The target is a cytosolic protein from Streptococcus, possibly a single domain of it, with this sequence: MRKGTYGEMSTDEIYRRLGYERISLDMTTEIDGATHHGIDGVYHNPNGHLPYIIAEAKYGSARLSYLKNPEIKQMSREWIGDRLKDAVGGRKYQEIKHAVKTDNVGYQLVKVRKNGDIMINNLDAKANIIKP

The starting design is a 77-residue minibinder: QSFAERDFVILPVPPESPSDLKERLLRRLRRESGSGRSAAELGFEPFLQEGQIVFIVDPDKPDLARRILRVARRLRR

Here is the predicted structure of the unmutated complex.
């Protein structure tokens, strides 16, 4: 989900402005229809408090994301675990697996409103927004 | 304190100077929360990056994120 409607920033551009570089190999688009089956983006900044970020984006009226399998929620640790190697390739996959074990990976939901305003929330292991 | 424990509100493409909008927004948020309250109630000072205003918001204050968005819309009119 890299592209939004006119006036909405792509997820890649959002994280680039925060100092991150996209490292996911699969540049999914709506054209191939794979965006609701794969990870939207994986980003890296060695100087960040979270060196790796795995992100899902929701845009405007498309905010209603549907899970393909009610047993496994999109962005849960299990869902990501099944897909991460394909998203970043074998070498980066091993680096990120290590970063997971050392709490150096963020799991984020990016909500982009139609007016371009953005809200980023962190997700727990079950893909719920982390609340106090 | 970690980045993983915080939410973000990002206000891209402001209609006027990002610095001016940031200061007007902070003034309005402070006034509406009960006079005399400081920007420290945000938890972190908002900052400017590439013409955007970035707020780091404590997840314990979910209504603050919504208020930032609402007030910013009104000020950009």

The site combines a target strand, G116 to N122, with a helix carrying I14, R17 and L18 and a loop carrying H49 and L50. The binder's first strand runs alongside the target strand, with backbone hydrogen bonds from binder F8 to target I120 and from binder I10 to target I118. The binder's second helix covers target D117 and M119, while its Q49, E50 and Q52 gather around target R17. All structures and outcomes here come from computer modelling, and none has been checked by experiment. Swap positions always refer to the binder.

The first variant changes E to R at position 5 and Q to P at position 52, and is predicted to impair binding severely. Binder E5, in a loop, only grazes target N122, while Q52, in the third strand, rests against target R17. The variant cannot be placed reliably on the target, so its new contacts are unknown. Proline lacks a backbone NH and often disrupts strands, which makes it a plausible culprit.

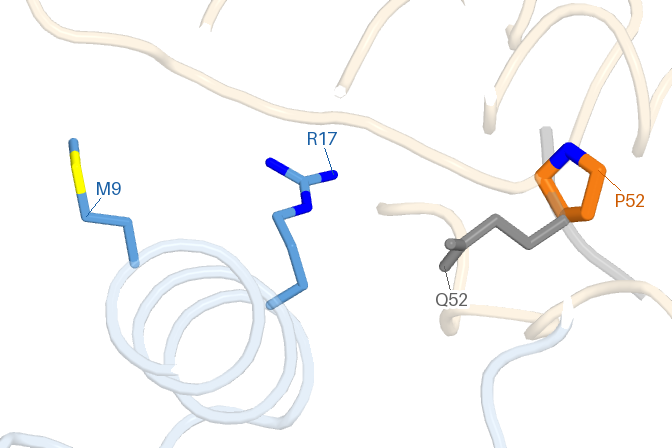
Q to P at position 52 near target M9 and R17, with the old side chain in gray, the new one in orange and target residues in blue. In every panel, a dashed line is a polar contact in that particular model; some don't hold up in repeat predictions, and the text doesn't count them.

Pairing F to I at position 8 with the same Q to P at position 52 is expected to reduce affinity sharply. Binder F8 lies against target I120 as well as pairing with its backbone. Isoleucine is hydrophobic and at home in strands, so it should manage both jobs. The binding mode is again unresolved, and suspicion falls on the proline that the two variants share.

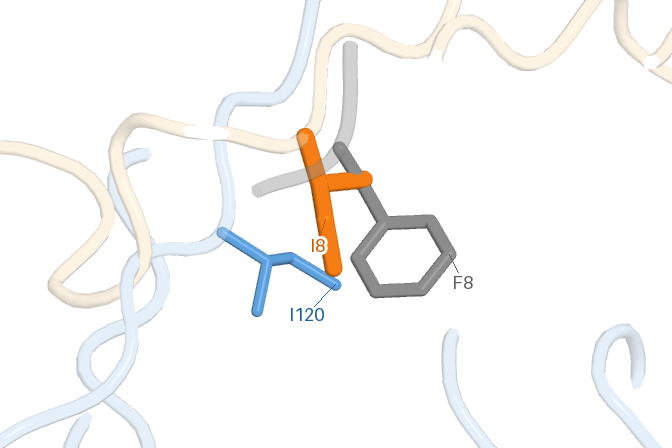
F to I at position 8 beside target I120, with the variant laid onto the earlier design's pose.

D to G at position 7 together with A to D at position 65 is predicted to be damaging. Binder D7 hydrogen bonds to target N121, and A65, in the second helix, touches target M119. No dependable arrangement emerges. Glycine gives up the bonding side chain and may loosen the strand, while aspartate brings a charge to a greasy methionine, so either could be responsible.

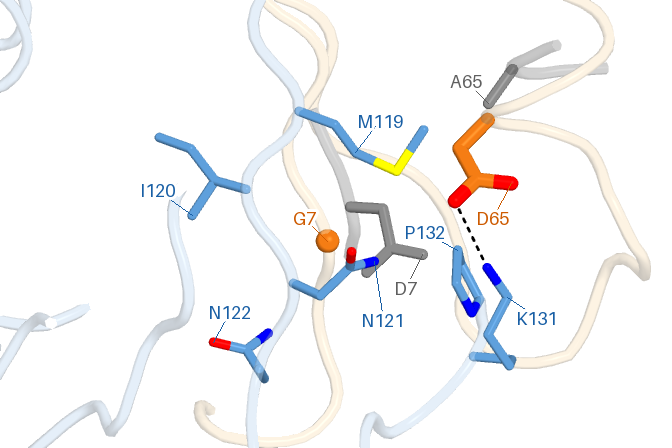
D to G at position 7 and A to D at position 65, with target M119, N121 and P132.

The next variant takes F to L at position 3 and L to M at position 69, and is predicted to impair binding. Binder F3 leans on target H49, and L69 on target R113 and D117. Both swaps stay hydrophobic, yet the complex becomes uncertain. Leucine may miss the flat ring contact, or flexible methionine may fit less snugly, but the contacts do not settle it.

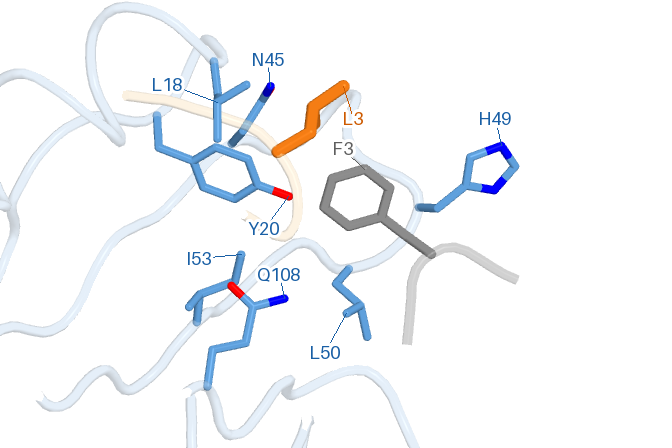
F to L at position 3 near target H49 and L50, overlaid on the earlier design's pose.

With E to L at position 50 and L to W at position 69, affinity is expected to fall steeply. Binder E50 sits in a loop with mixed surroundings: it forms a salt bridge with target R16 and touches R17, but also lies near the like-charged E13. Leucine removes both attraction and repulsion. Tryptophan may be too bulky for the space beside target R113 and D117, though without a trustworthy model of the complex this is a guess.

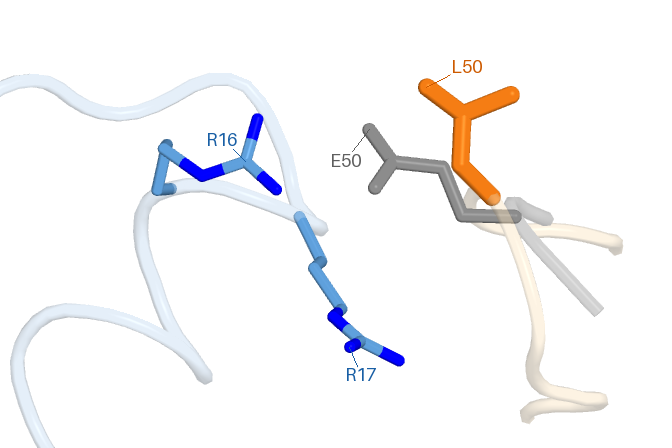
E to L at position 50 by target R16 and R17, superposed on the earlier design's pose.

F to L at position 3 returns alongside Q to E at position 52, a combination predicted to be damaging. Glutamate might seem a natural partner for target R17, which binder Q52 already touches, but no settled complex appears in which to look for a salt bridge. The loss could equally come from removing the binder's ring at target H49.

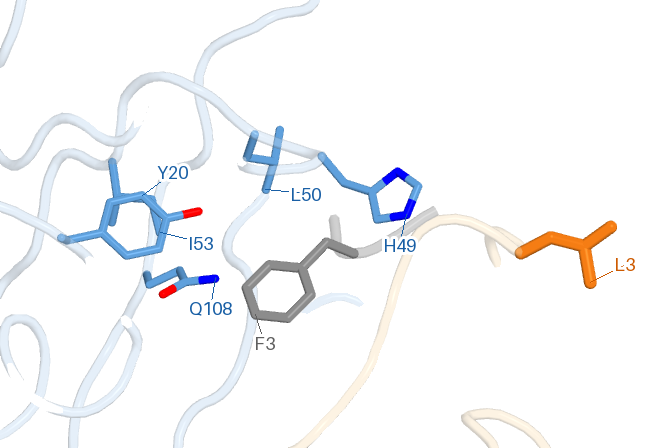
F to L at position 3 among target Y20, H49 and L50, laid onto the earlier design's pose.

Swapping R to N at position 6 and L to H at position 11 is expected to reduce affinity greatly. Binder R6 bonds to target N122 through its backbone, which asparagine could in principle do too. Binder L11 lies against target D117, and the more polar histidine may support that part of the first strand less well. The variant's placement is too uncertain to test either idea.

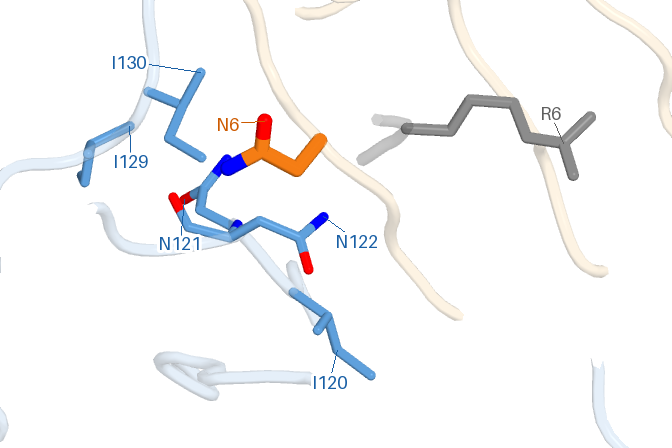
R to N at position 6 near target N121 and N122, overlaid on the earlier design's pose.

I to V at position 10 with A to D at position 65 is predicted to impair binding heavily. Binder I10 pairs with the backbone of target I118 and nestles against the side chains of L18 and I118. Valine is one carbon shorter and could leave a gap there. The model finds no convincing fit, and the aspartate facing target M119 is again a possible cause.

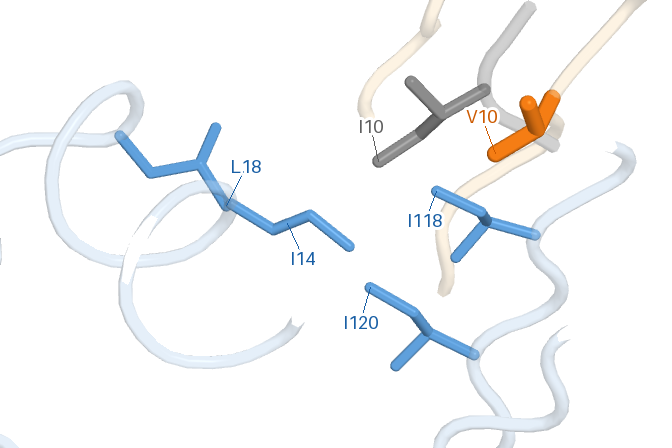
I to V at position 10 among target I14, L18, I118 and I120.

A variant with L to E at position 11 and P to E at position 12 is predicted to be highly damaging. These binder residues close the first strand, touching target D117 and G116 respectively. The new contacts cannot be read with confidence, but two added carboxylates beside an aspartate would plausibly be repelled.

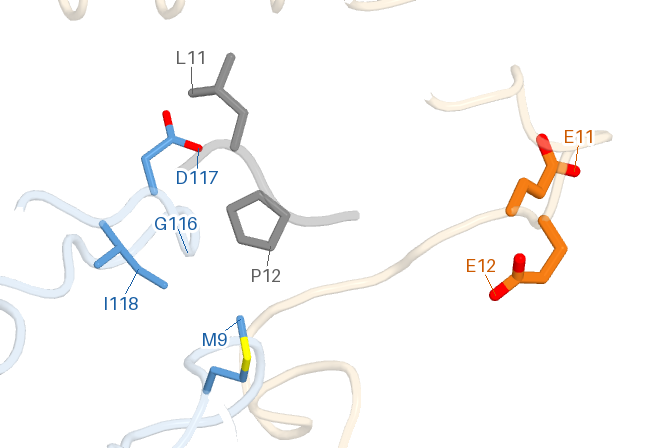
L to E at position 11 and P to E at position 12 by target G116 and D117, laid onto the earlier design's pose.

For E to S at position 5 and A to L at position 65, the expected drop in affinity is large. Binder E5 has little contact to lose beyond its brush with target N122. Leucine suits target M119 chemically, but it is much larger than alanine and may hold the binder's helix away. This remains an inference, since the variant takes up no clear position.

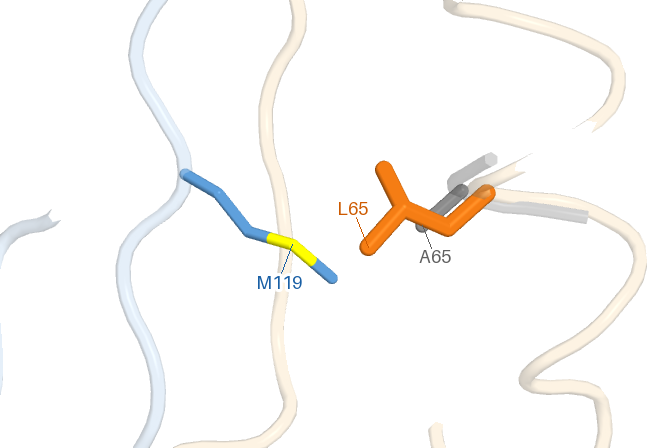
A to L at position 65 facing target M119, superposed on the earlier design's pose.

R to T at position 6 combined with Q to D at position 49 is predicted to impair binding. Binder Q49, in the second strand, hydrogen bonds to the backbone of target R17. Aspartate is shorter and cannot donate a hydrogen bond as an amide does. The docking is unreliable, however, and threonine might also disturb the binder loop that meets target N122.

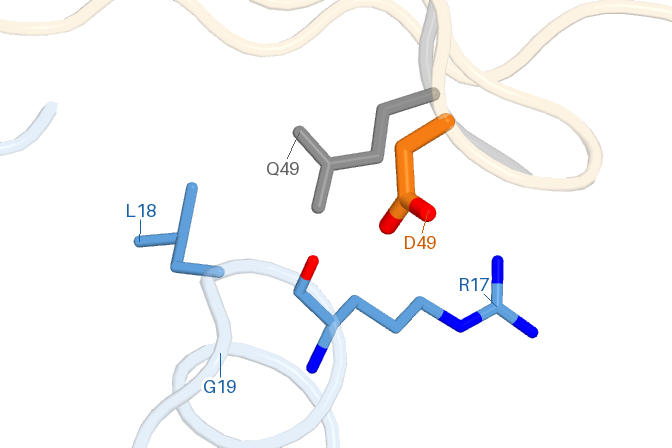
Q to D at position 49 next to target R17, L18 and G19.

Changing F to T at position 3 and E to D at position 50 is expected to reduce affinity. Threonine offers target H49 much less surface than phenylalanine does. Aspartate keeps the negative charge near target E13 while shortening the reach toward R16. No firm picture of the complex is available to separate these effects.

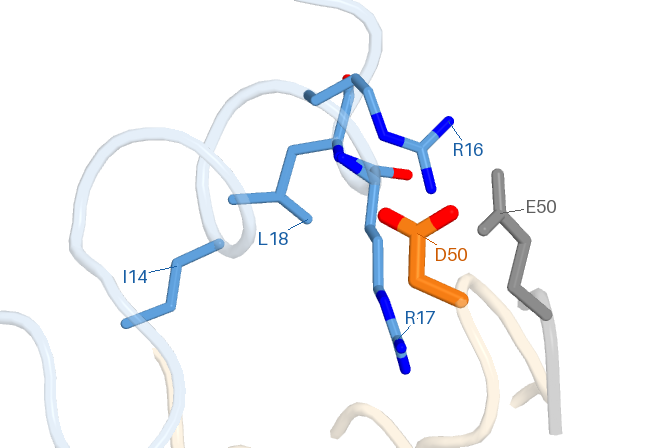
E to D at position 50 near target R16 and R17, overlaid on the earlier design's pose.

E to R at position 5 together with F to I at position 8 is expected to enhance affinity greatly. Where binder E5 hardly met the target, R5 forms a salt bridge with target D103, hydrogen bonds to the backbone of V105, and lies against N122, to which its own backbone also bonds. Binder I8 keeps the strand pairing and side-chain contact with target I120. Binder D7 no longer rests on target N121, though it still bonds to it, and binder D60 leaves target P132.

The arginine's long reach and positive charge offer the most visible explanation, but neither swap is tested alone. Each fared badly when paired with P52, which strengthens the case against that proline. This variant becomes the best design so far, and both swaps are carried forward.

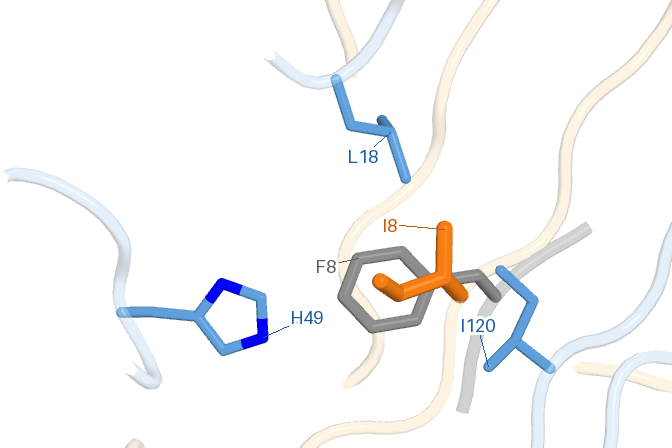
F to I at position 8 with target L18, H49 and I120.

On that background, D to N at position 7 and E to P at position 50 are together predicted to be advantageous. Binder N7 keeps the hydrogen bond to target N121 without a charge. Binder E50, which by now has salt bridges to both target R16 and R17, gives way to a proline whose backbone bonds to R17, and the repulsion from target E13 disappears. Elsewhere, binder R5 gains contact with target L50 and binder P62 with target P132, while binder I10 loses touch with target L18.

Since leucine at position 50 also removed the charge, albeit with a different partner swap, proline may contribute something more, such as fixing the loop's shape. The credit cannot be divided, and both swaps join the best design so far.

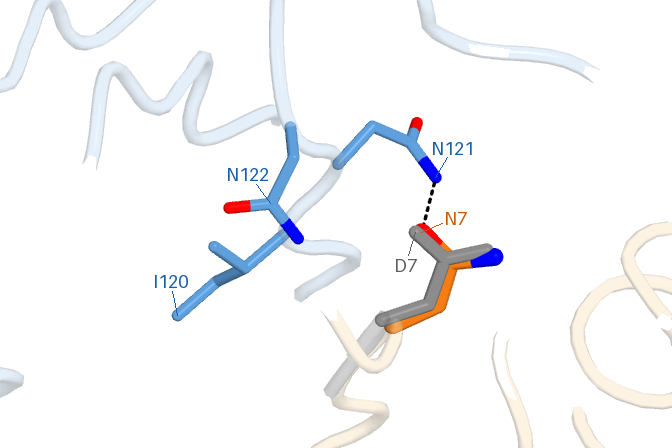
D to N at position 7 beside target I120, N121 and N122.

P to R at position 12 with Q to P at position 52 is predicted to be severely damaging. Binder P12 sits against target G116 and D117. Arginine there still touches G116 and adds hydrogen bonds to the backbone of target Y6 and, through its own backbone, to D117. However, P52 contacts target M9 in place of R17, binder Q49 loses its bond to target R17, and binder R5 and P62 stop resting on target N122 and P132. A distorted third strand could outweigh the new bonds.

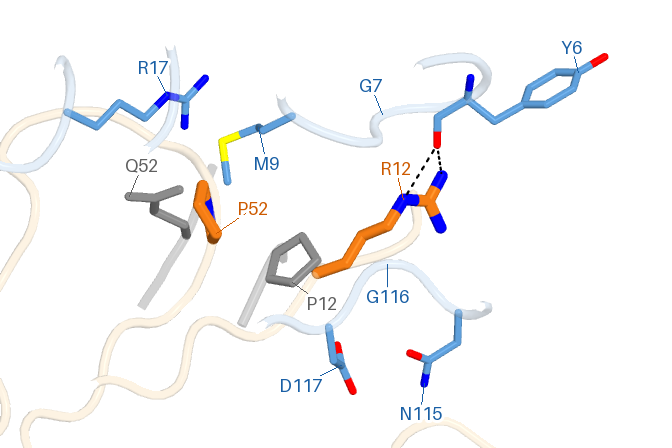
P to R at position 12 and P replacing Q at position 52, with target Y6, M9, R17, G116 and D117.

P to M at position 12 and P to L at position 59 are expected to reduce affinity markedly. Binder M12 trades target G116 and D117 for M9, and L59 reaches target M119, whereas the loop proline only brushed target P132. The whole binder shifts: its F3 picks up target L18, Y20 and I53, but its R5 loses its hold on target V105 and N122. The extra hydrophobic contacts apparently do not make up for that displacement.

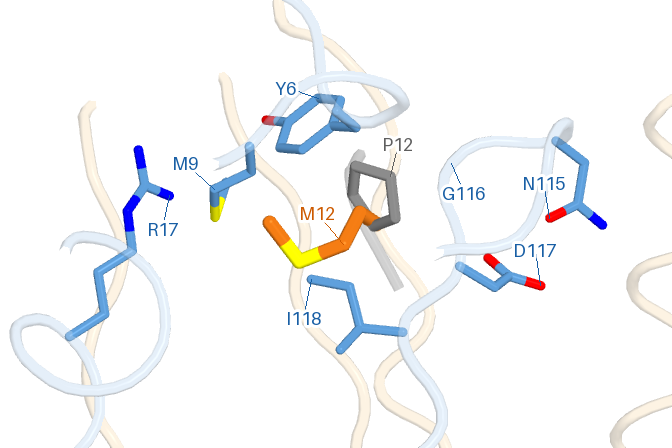
P to M at position 12 near target M9, G116 and D117.

D to R at position 58 with L to E at position 69 is predicted to impair binding badly. Binder D58, in a loop, has no lasting contact with the target, whereas L69 now covers target D117 and M119. Glutamate would put a negative charge against an acid and a hydrophobic side chain. That is the likelier problem, although the variant yields no reliable complex.

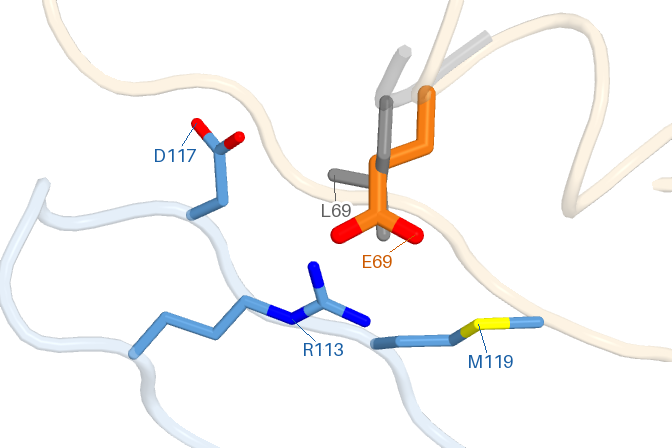
L to E at position 69 with target R113, D117 and M119.

Q to Y at position 52 plus A to T at position 65 is predicted to be damaging. Binder Y52 still rests on target R17, and T65 on target M119, so the contacts do not explain the loss. Both residues are larger than those they replace, and threonine is less comfortable in a helix than alanine.

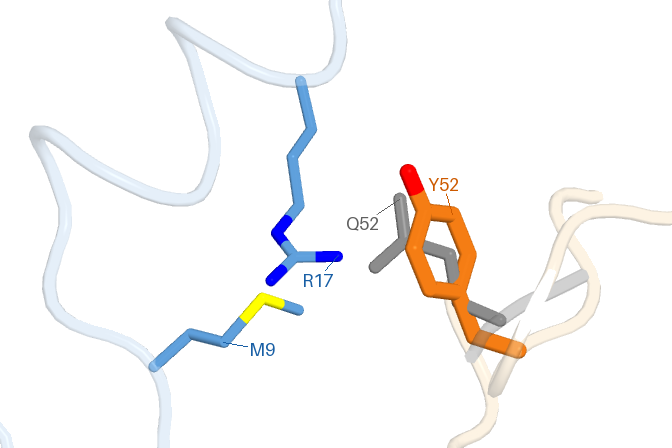
Q to Y at position 52 beside target M9 and R17.

The best design overall carries E to R at position 5, D to N at position 7, F to I at position 8 and E to P at position 50. It is predicted to bind far better than the starting design, with a confidently modelled interface.

Its sequence is: QSFARRNIVILPVPPESPSDLKERLLRRLRRESGSGRSAAELGFEPFLQPGQIVFIVDPDKPDLARRILRVARRLRR

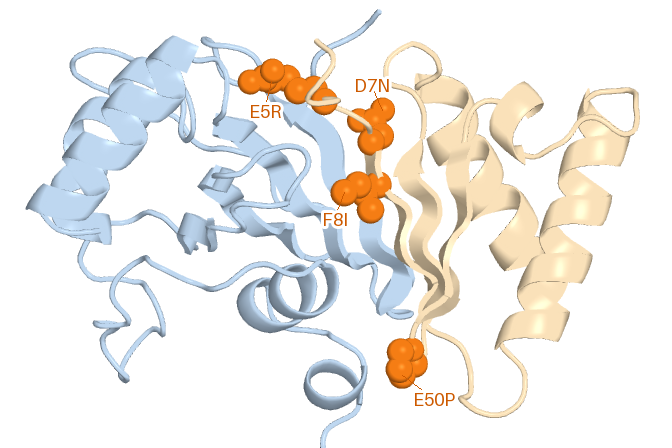
The whole final complex, with the target in pale blue, the binder in pale orange and the side chains that differ from the start as orange spheres.

For this target, the predictions favor a binder strand paired with target I118 and I120, with branched hydrophobic side chains at binder positions 8 and 10. Ahead of these, they favor an arginine at position 5 to reach target D103, V105 and N122, and a hydrogen-bonding side chain at position 7 for target N121. Around target R17, the preferred arrangement is glutamines at binder positions 49 and 52 with a loop proline at 50. The binder's helix does best with a small alanine at 65 against target M119, a leucine at 69 over target D117 and M119, and its untested R76 forming a salt bridge with D117. Binder F3, L11 and P12 also appear worth keeping.

The predictions argue most consistently against proline in the strand at position 52. They also discourage acidic residues facing target D117 or M119, larger side chains at position 65, and new contacts that come at the cost of shifting the binder. Because every variant changes two residues, each single-position preference remains an inference.